The target is a DUF309 domain-containing protein from bacteria.

Target sequence: MVKRIFDDAAFRAGVKLFNHGDYFAAHEAWEELWLSASGDTRHFLQGLIQWAIALYHFQRGNLNGARKLFHSGDALLTPLAPAWQGVCVAALRQDMASFLAEVSHGGEHDPVANTPRHGESLRQKPMIRRAS

Starting minibinder: SLSVEELMEKLKKLIEEVFELVKKFKASKDPEEREKLKEKMKKVAGEIQKYLNALIATGADSEEVLEVIEKAELAVDQYQIVMALYGPN

Predicted starting complex, target first:
């Protein structure tokens, strides 16, 4: 019986895939674990799966689909913030929100929107991080 | 209106059906078959949602009922994820 999510090899494999930008494979790695999970574990895995699919669609130019899945996954993961079973949920959420923000606000006719926050760019991919 | 027991029986059958349809869909390479399976999954997922809403509305909360509710939610969520990955571009 898995007591902590990082004890699960499929979870760790999915994290490696996600952090390397292989989002379709990340969702596949988590799917079986998700289908057998319940409670907060199920919601956590579903949120991560939806965010992986969001990033998969973002890579393919489907921005509307990506943002819908980000918001759907955010609803599942927000109750588990700032950290859940050793995962920094709040940090991942900030990465996702920054990554999916519209590019036009950073480079065009809106001077307030032209200043990158904390040196971030739309090309920094989100990372799943362990808490401490 | 259907009893808690009737709702549970209907949901259990529909949940099994949608999981089998997802399995067939993922295995299929025939575009015509895949479209027929998508339509059938849509119909079954819709029925699951209807009976799930009715079961929740009864207020029944035995361990068995809560397990069926969670499995029905999972079945609908799996359908939606399949459509998010494999639906219209």
């Amino acid at each position: 019986m898995v007591k902590r999510i990082f004890d699960d090899a499929a979870f760790r494999a999915g994290v490696k895939l996600f952090n390397h930008g292989d989002y379709f494979a990340a969702h596949e790695a988590w799917e079986e674990l998700w289908l057998s999970a319940s409670g907060d574990t199920r919601h956590f895995l579903q949120g991560l799966i939806q965010w992986a699919i969001a990033l998969y669609h973002f890579q393919r130019g489907n921005l509307n689909g990506a943002r819908k899945l980000f918001h759907s996954g955010d609803a599942l993961l927000t109750p588990l913030a700032p950290a859940w079973q050793g995962v920094c949920v709040a940090a991942l959420r900030q990465d996702m929100a920054s990554f999916l923000a519209e590019v036009s606000h950073g480079g065009e006719h809106d001077p307030v929107a032209n200043t990158p926050r904390h040196g971030e760019s739309l090309r920094q991919k989100p990372m799943i991080r362990r808490a401490s | 209106s259907l009893s808690v027991e009737e709702l549970m029986e209907k949901l259990k059958k529909l949940i099994e059906e949608v999981f089998e349809l997802v399995k067939k869909f993922k295995a299929s390479k025939d575009p015509e078959e895949r479209e027929k399976l998508k339509e059938k999954m849509k119909k079954v997922a819709g029925e699951i949602q209807k009976y799930l809403n009715a079961l929740i509305a009864t207020g029944a909360d035995s361990e068995e009922v809560l397990e069926v509710i969670e499995k029905a939610e999972l079945a609908v969520d799996q359908y939606q994820i399949v459509m998010a990955l494999y639906g219209p571009n």

Every structure and every gain or loss in binding described here is a computed prediction, not an observation.

What happens to binding if the binder takes Glu70Ile and Asn89Gln? It likely goes down, so the starting design remains the incumbent. Glu70, on the binder's third helix, forms a salt bridge with the target's Arg42, hydrogen-bonds to the Gly39 backbone and rests against Ser38. Isoleucine keeps none of this, and the binder's Glu73 also loses its bridge to Arg42. Gln89, at the binder's tail, only grazes the target. The lost charge pairing is the likelier cause, though the changes come together.

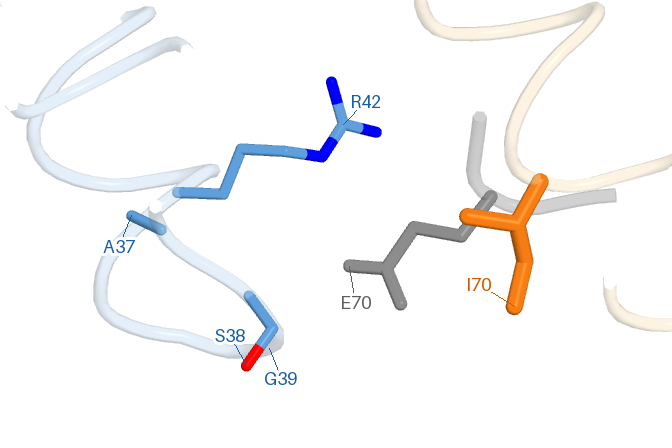
Glu70Ile beside the target's Ser38, Gly39 and Arg42, with the old side chain gray, the new one orange and target residues blue. Each close-up shows one of several predicted models, with close polar atoms joined by dashes; the text counts only contacts that most of the models share.

A variant with Leu74Met and Gln78Leu binds about as well as the incumbent: true or false? True, by prediction, and neither change is kept. Both third-helix positions lie against the target's Trp34 and Leu35. Methionine preserves that greasy contact and reaches Arg42, while Leu78 touches only Trp34, apparently an even trade.

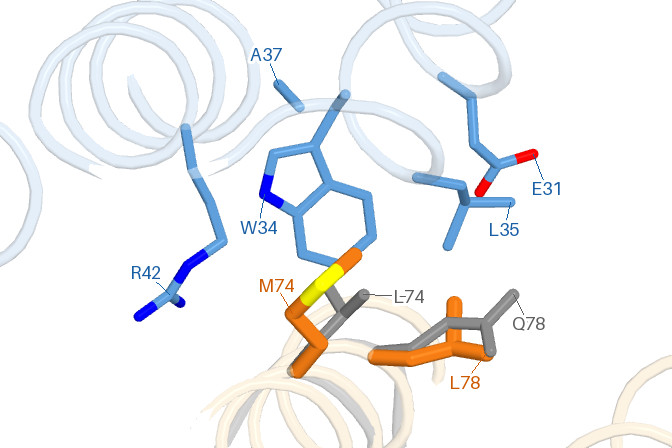
Leu74Met and Gln78Leu with the target's Trp34, Leu35 and Arg42.

Suppose we swap in Leu74Lys and Asp77Glu. Is that an upgrade? No, a predicted downgrade. Lysine trades leucine's packing on the target's Trp34 and Leu35 for backbone hydrogen bonds to Leu35 and Ala37, and puts a positive charge against Arg42. Glu77 keeps aspartate's salt bridge to Arg42 but drops its hydrogen bond to the target's Gln46. Either change could be responsible.

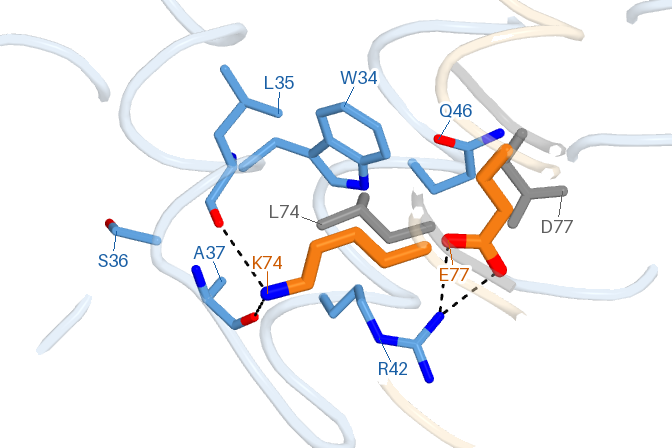
Leu74Lys and Asp77Glu among the target's Trp34, Leu35, Ala37, Arg42 and Gln46.

Were the binder to carry Leu74Tyr alone, how would it fare? Likely far worse than the incumbent. The variant has no reliably modelled placement on the target, so there are no new contacts to read. Perhaps a rigid ring is too bulky for the space leucine fills beside the target's Trp34 and Leu35.

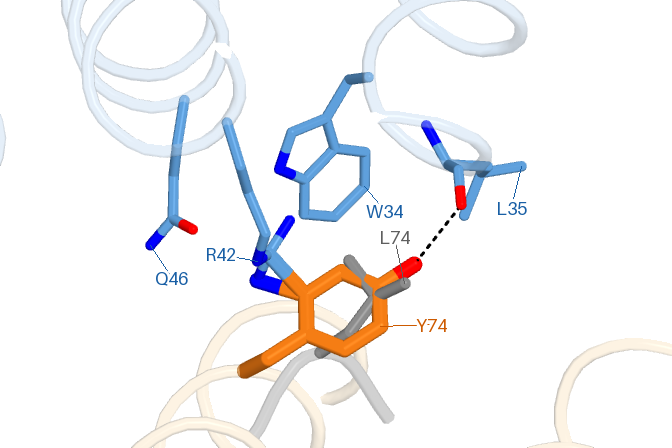
Leu74Tyr near the target's Trp34, Leu35 and Arg42.

What does Glu73Ile do to binding? It likely falls sharply. The change removes a third-helix salt bridge to the target's Arg42, and the binder's position becomes uncertain. Isoleucine offers arginine no charge and suits a helix less well, but without a dependable structure we cannot say why the drop is so large.

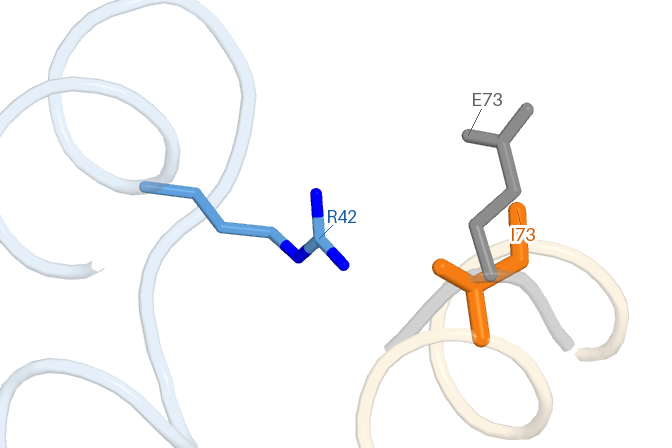
Glu73Ile and the target's Arg42.

Lys26Gln with Leu74Tyr leaves binding about where it is: true or false? False; predicted binding is much worse, again with no trustworthy arrangement of the complex. Lys26, on the binder's first helix, pairs with the target's Glu31, and glutamine lacks the charge to do so. But Leu74Tyr does comparable damage alone, so this round says little about Lys26.

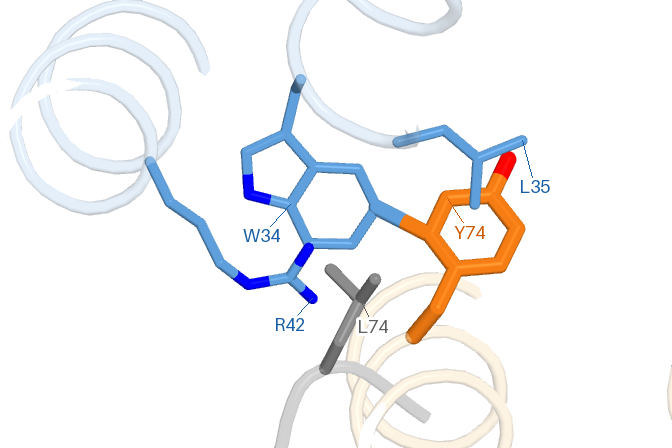
Leu74Tyr, one of this round's changes, with the target's Trp34, Leu35 and Arg42.

Would Ala84Ile with Leu85Lys be an upgrade? No, it is a large predicted downgrade, and no convincing docked structure emerges. Near the end of the third helix, Ala84 touches the target's Leu69 and hydrogen-bonds through its backbone to His57, while Leu85 sits among the target's Phe24, His27, Ile53 and Tyr56. Burying a charge in that largely nonpolar pocket is plausibly costly, though added bulk at 84 may contribute.

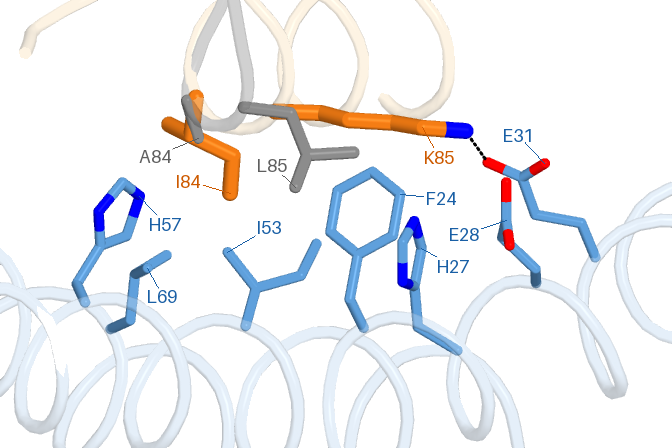
Ala84Ile and Leu85Lys facing the target's Phe24, His27, Ile53, His57 and Leu69.

How would a binder with Leu74Asn fare? Likely worse than the incumbent. Asparagine hydrogen-bonds to the target's Arg42 but abandons Trp34 and Leu35, and the binder's Glu70 loses its bond to the target's Gly39 backbone. Although the binder's Ile81 gains packing, a polar bond at 74 seems poor payment for lost hydrophobic contact.

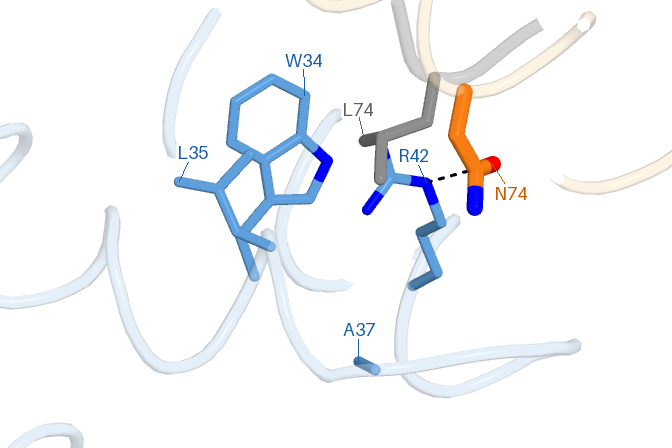
Leu74Asn beside the target's Trp34, Leu35 and Arg42.

What happens to binding with Lys26Asn and Glu70Trp? It likely goes down. Asn26 loses the salt bridge to the target's Glu31. Trp70 still lies against the target's Ser38 and finds the Ala37 backbone, but cannot pair with Arg42, and the binder's Asp77 loses its hydrogen bond to the target's Gln46. Weaker polar anchoring may explain the result, though we cannot apportion it.

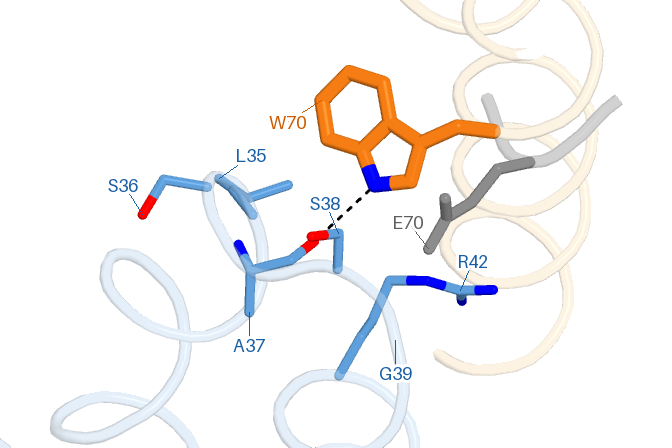
Glu70Trp by the target's Ala37, Ser38, Gly39 and Arg42.

The Glu73Trp variant and the incumbent bind about equally: true or false? False; the variant is expected to bind worse. Where glutamate makes a salt bridge with the target's Arg42, tryptophan merely brushes it. Like isoleucine, it suggests that a hydrophobic side chain has little to offer here.

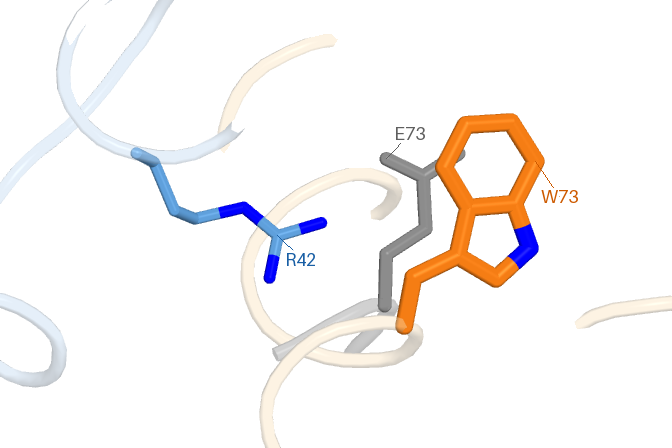
Glu73Trp and the target's Arg42.

Suppose we introduce Glu39Ala and Leu85Ala. An upgrade? Yes, a predicted upgrade, and this becomes the incumbent. Binder position 39, on the second helix, has no steady target contact before or after. Ala85 keeps only the target's Ile53 from leucine's pocket, and the binder's Glu73 loses its bridge to Arg42. Yet the binder's Ile81 now reaches the target's Ile49 and Gln50, and Asp77 meets Trp34. A smaller residue may let the helix settle closer, but Ile81 gains similar contacts in weaker variants, and Ala39 could be helping the binder's own helix.

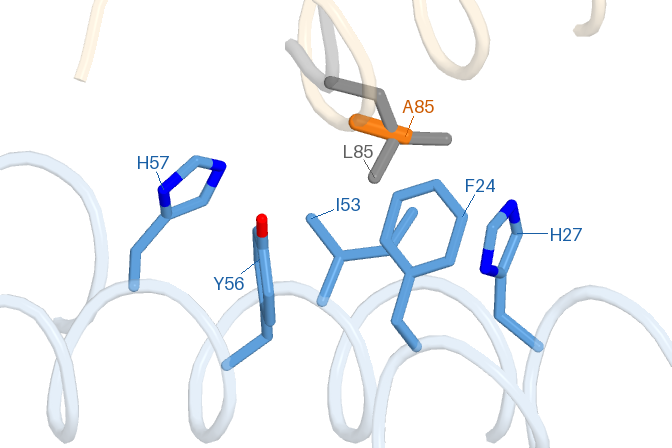
Leu85Ala with the target's Phe24, His27, Ile53 and Tyr56.

Were this binder to carry Ile81Val and Ala85Ser, how would it fare? Likely far worse than the incumbent. Valine keeps the target's Trp34 and Ile49 but loses Gln46 and Gln50. Serine leaves the target's Ile53, touches Phe24 and hydrogen-bonds to His27. Thinner packing and a hydroxyl in a greasy pocket are both plausible costs.

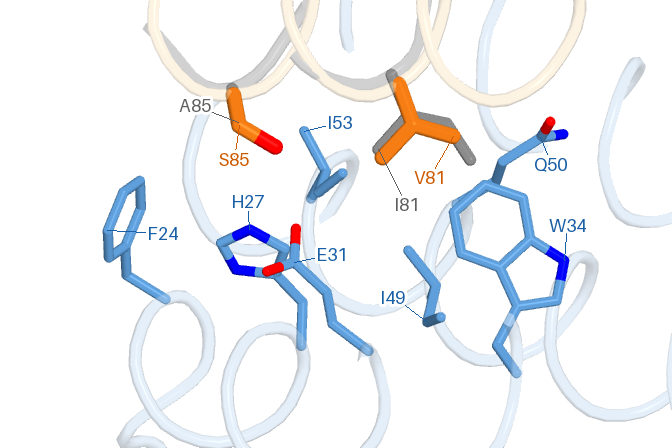
Ile81Val and Ala85Ser near the target's Phe24, His27, Trp34, Ile49, Gln50 and Ile53.

What happens to binding with Gln78Leu by itself? It likely stays put, and the change is dropped. Leucine lies against the target's Trp34 and Leu35 just as glutamine does. Making this side chain greasier without extending its reach appears to buy nothing.

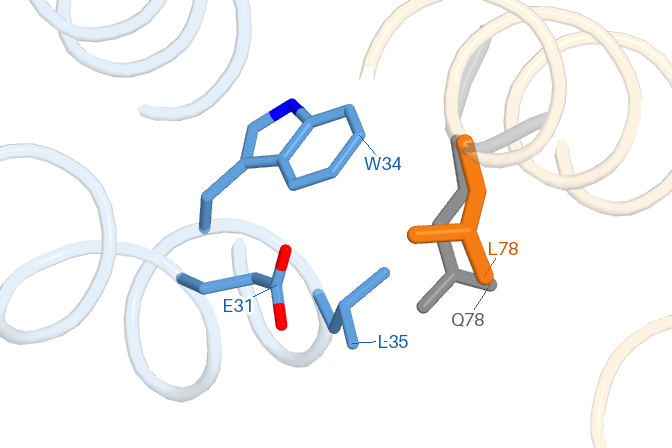
Gln78Leu against the target's Trp34 and Leu35.

The Gln78Tyr variant binds about as well as the incumbent: true or false? False; it is predicted to bind better and takes over as the incumbent. Tyrosine retains the target's Trp34 and Leu35 and extends to Glu31. Phe19, on the binder's first helix, now meets Leu35 too, although Asp77 slips off Trp34. Since leucine makes no difference here, the gain probably comes from the ring's breadth and reach.

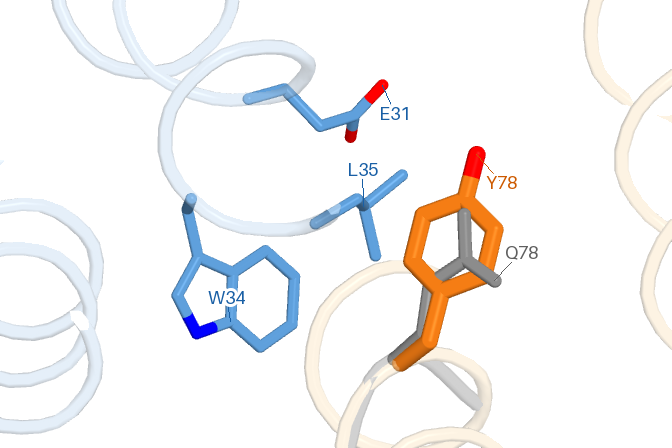
Gln78Tyr with the target's Glu31, Trp34 and Leu35.

Would Glu73Gln be an upgrade? No, the prediction is more of a wash, and glutamate stays. In this incumbent Glu73 only skims the target's Arg42, and glutamine makes no lasting contact. With the bridge already gone, the charge seems dispensable, at least when its replacement is polar and similar in shape.

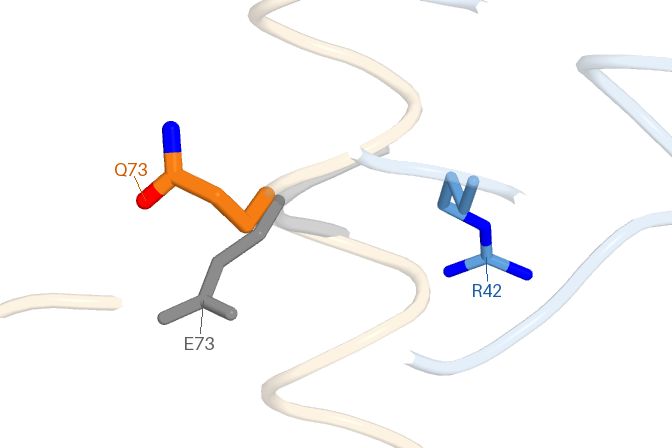
Glu73Gln and the target's Arg42.

How would the binder fare with Ile81Val and Ala84Val? Likely on par with the incumbent, which stands. Val81 holds on to the target's Trp34 but gives up Gln46, Ile49 and Gln50. Val84 keeps alanine's contacts with the target's His57 and Leu69, and the binder's Glu70 regains the target's Ser38 and Gly39. This casts suspicion on Ser85 for the earlier large drop, although Val84 might be compensating here.

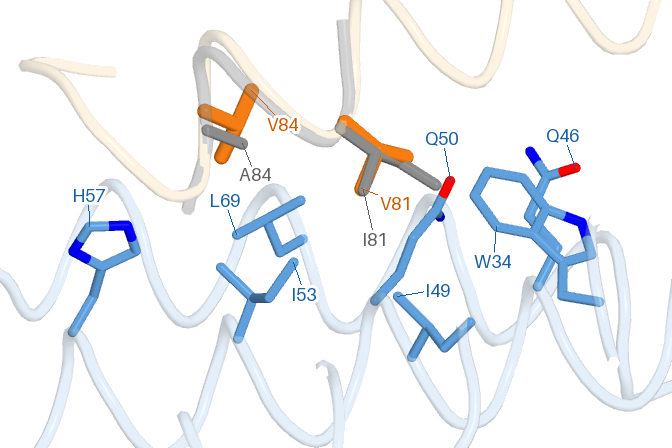
Ile81Val and Ala84Val with the target's Trp34, Ile49, Gln50, His57 and Leu69.

What do Leu74Ala and Asn89His do to binding? It likely goes down. Leu74 now nestles against the target's Trp34, Leu35 and Arg42, whereas alanine scarcely reaches Trp34 and Arg42. At the binder's tail, Asn89 rests on the target's His57, while histidine only grazes His57 and Asn62. Both changes loosen packing, and the loss at 74 fits what asparagine shows there.

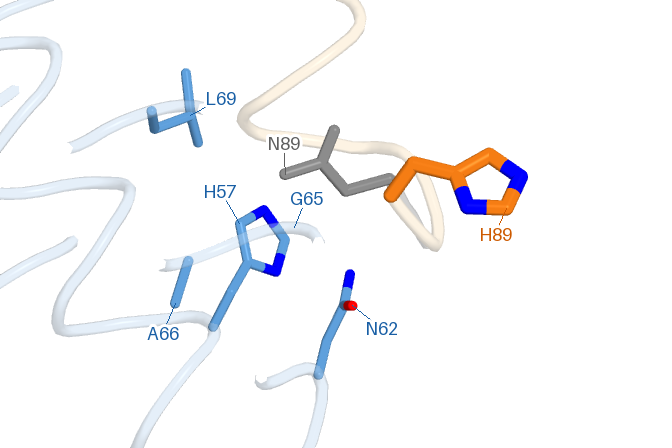
Asn89His near the target's His57 and Asn62.

A variant with Glu70Asp and Gly87Ala binds about as well as the incumbent: true or false? False; it is predicted to bind better, and both changes are kept. Glu70 only skirts the target's Ser38 and Arg42 in the incumbent, but the shorter aspartate forms a salt bridge with Arg42. In the binder's tail, Ala87 lightly touches the target's His57 and Arg60, where glycine has no steady contact, and Asn89 now lies against Arg60 and hydrogen-bonds to its backbone. A better-placed charge, a stiffer tail or both may account for the gain.

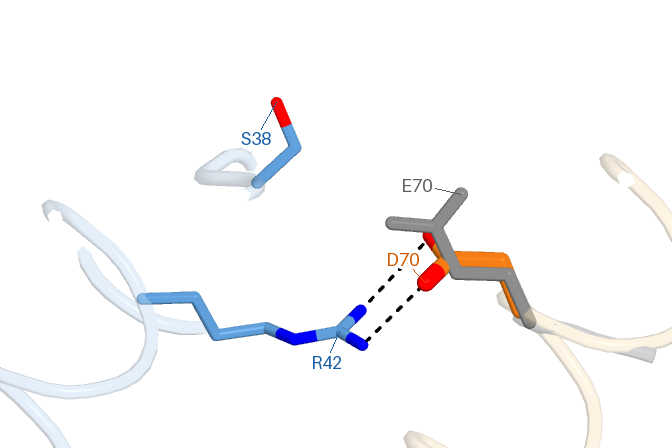
Glu70Asp beside the target's Ser38 and Arg42.

That design is the best overall. It carries Glu39Ala, Glu70Asp, Gln78Tyr, Leu85Ala and Gly87Ala, has a confidently modelled interface, and is predicted to bind far better than the start.

Final minibinder: SLSVEELMEKLKKLIEEVFELVKKFKASKDPEEREKLKAKMKKVAGEIQKYLNALIATGADSEEVLEVIDKAELAVDYYQIVMAAYAPN

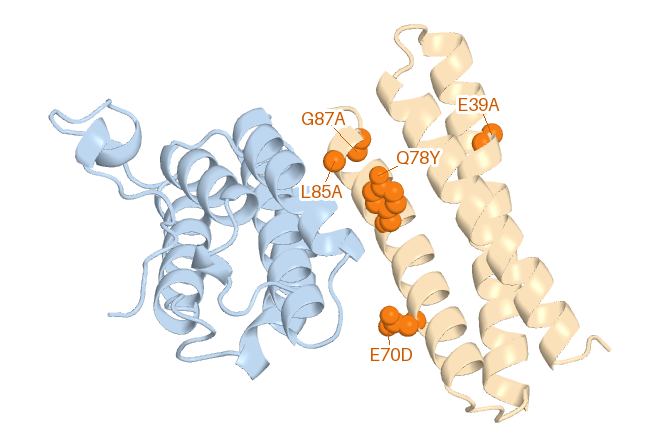
The whole final complex, with the target pale blue, the binder pale orange and the side chains that differ from the start as orange spheres.

So what does this target want? The predictions favor a helix that covers its Trp34 and Leu35, with leucine or perhaps methionine at binder position 74, tyrosine at 78, and support from Phe19 on the first helix. Farther along, they favor an aliphatic side chain at 81 against the target's Trp34 and Ile49, and small nonpolar residues at 84 and 85 by the target's Leu69 and Ile53. Around that core, the favored design matches charges, with binder Asp70 facing the target's Arg42 and binder Lys26 facing Glu31. It also keeps Asp77 against the target's Gln46 and rests its tail on Arg60.

The same predictions argue against tyrosine or a polar residue at binder position 74, and against large hydrophobic residues at 73. On the weaker evidence of paired changes, they also discourage shrinking 74 to alanine, removing the acid at 70, and placing a charged or polar side chain at 85.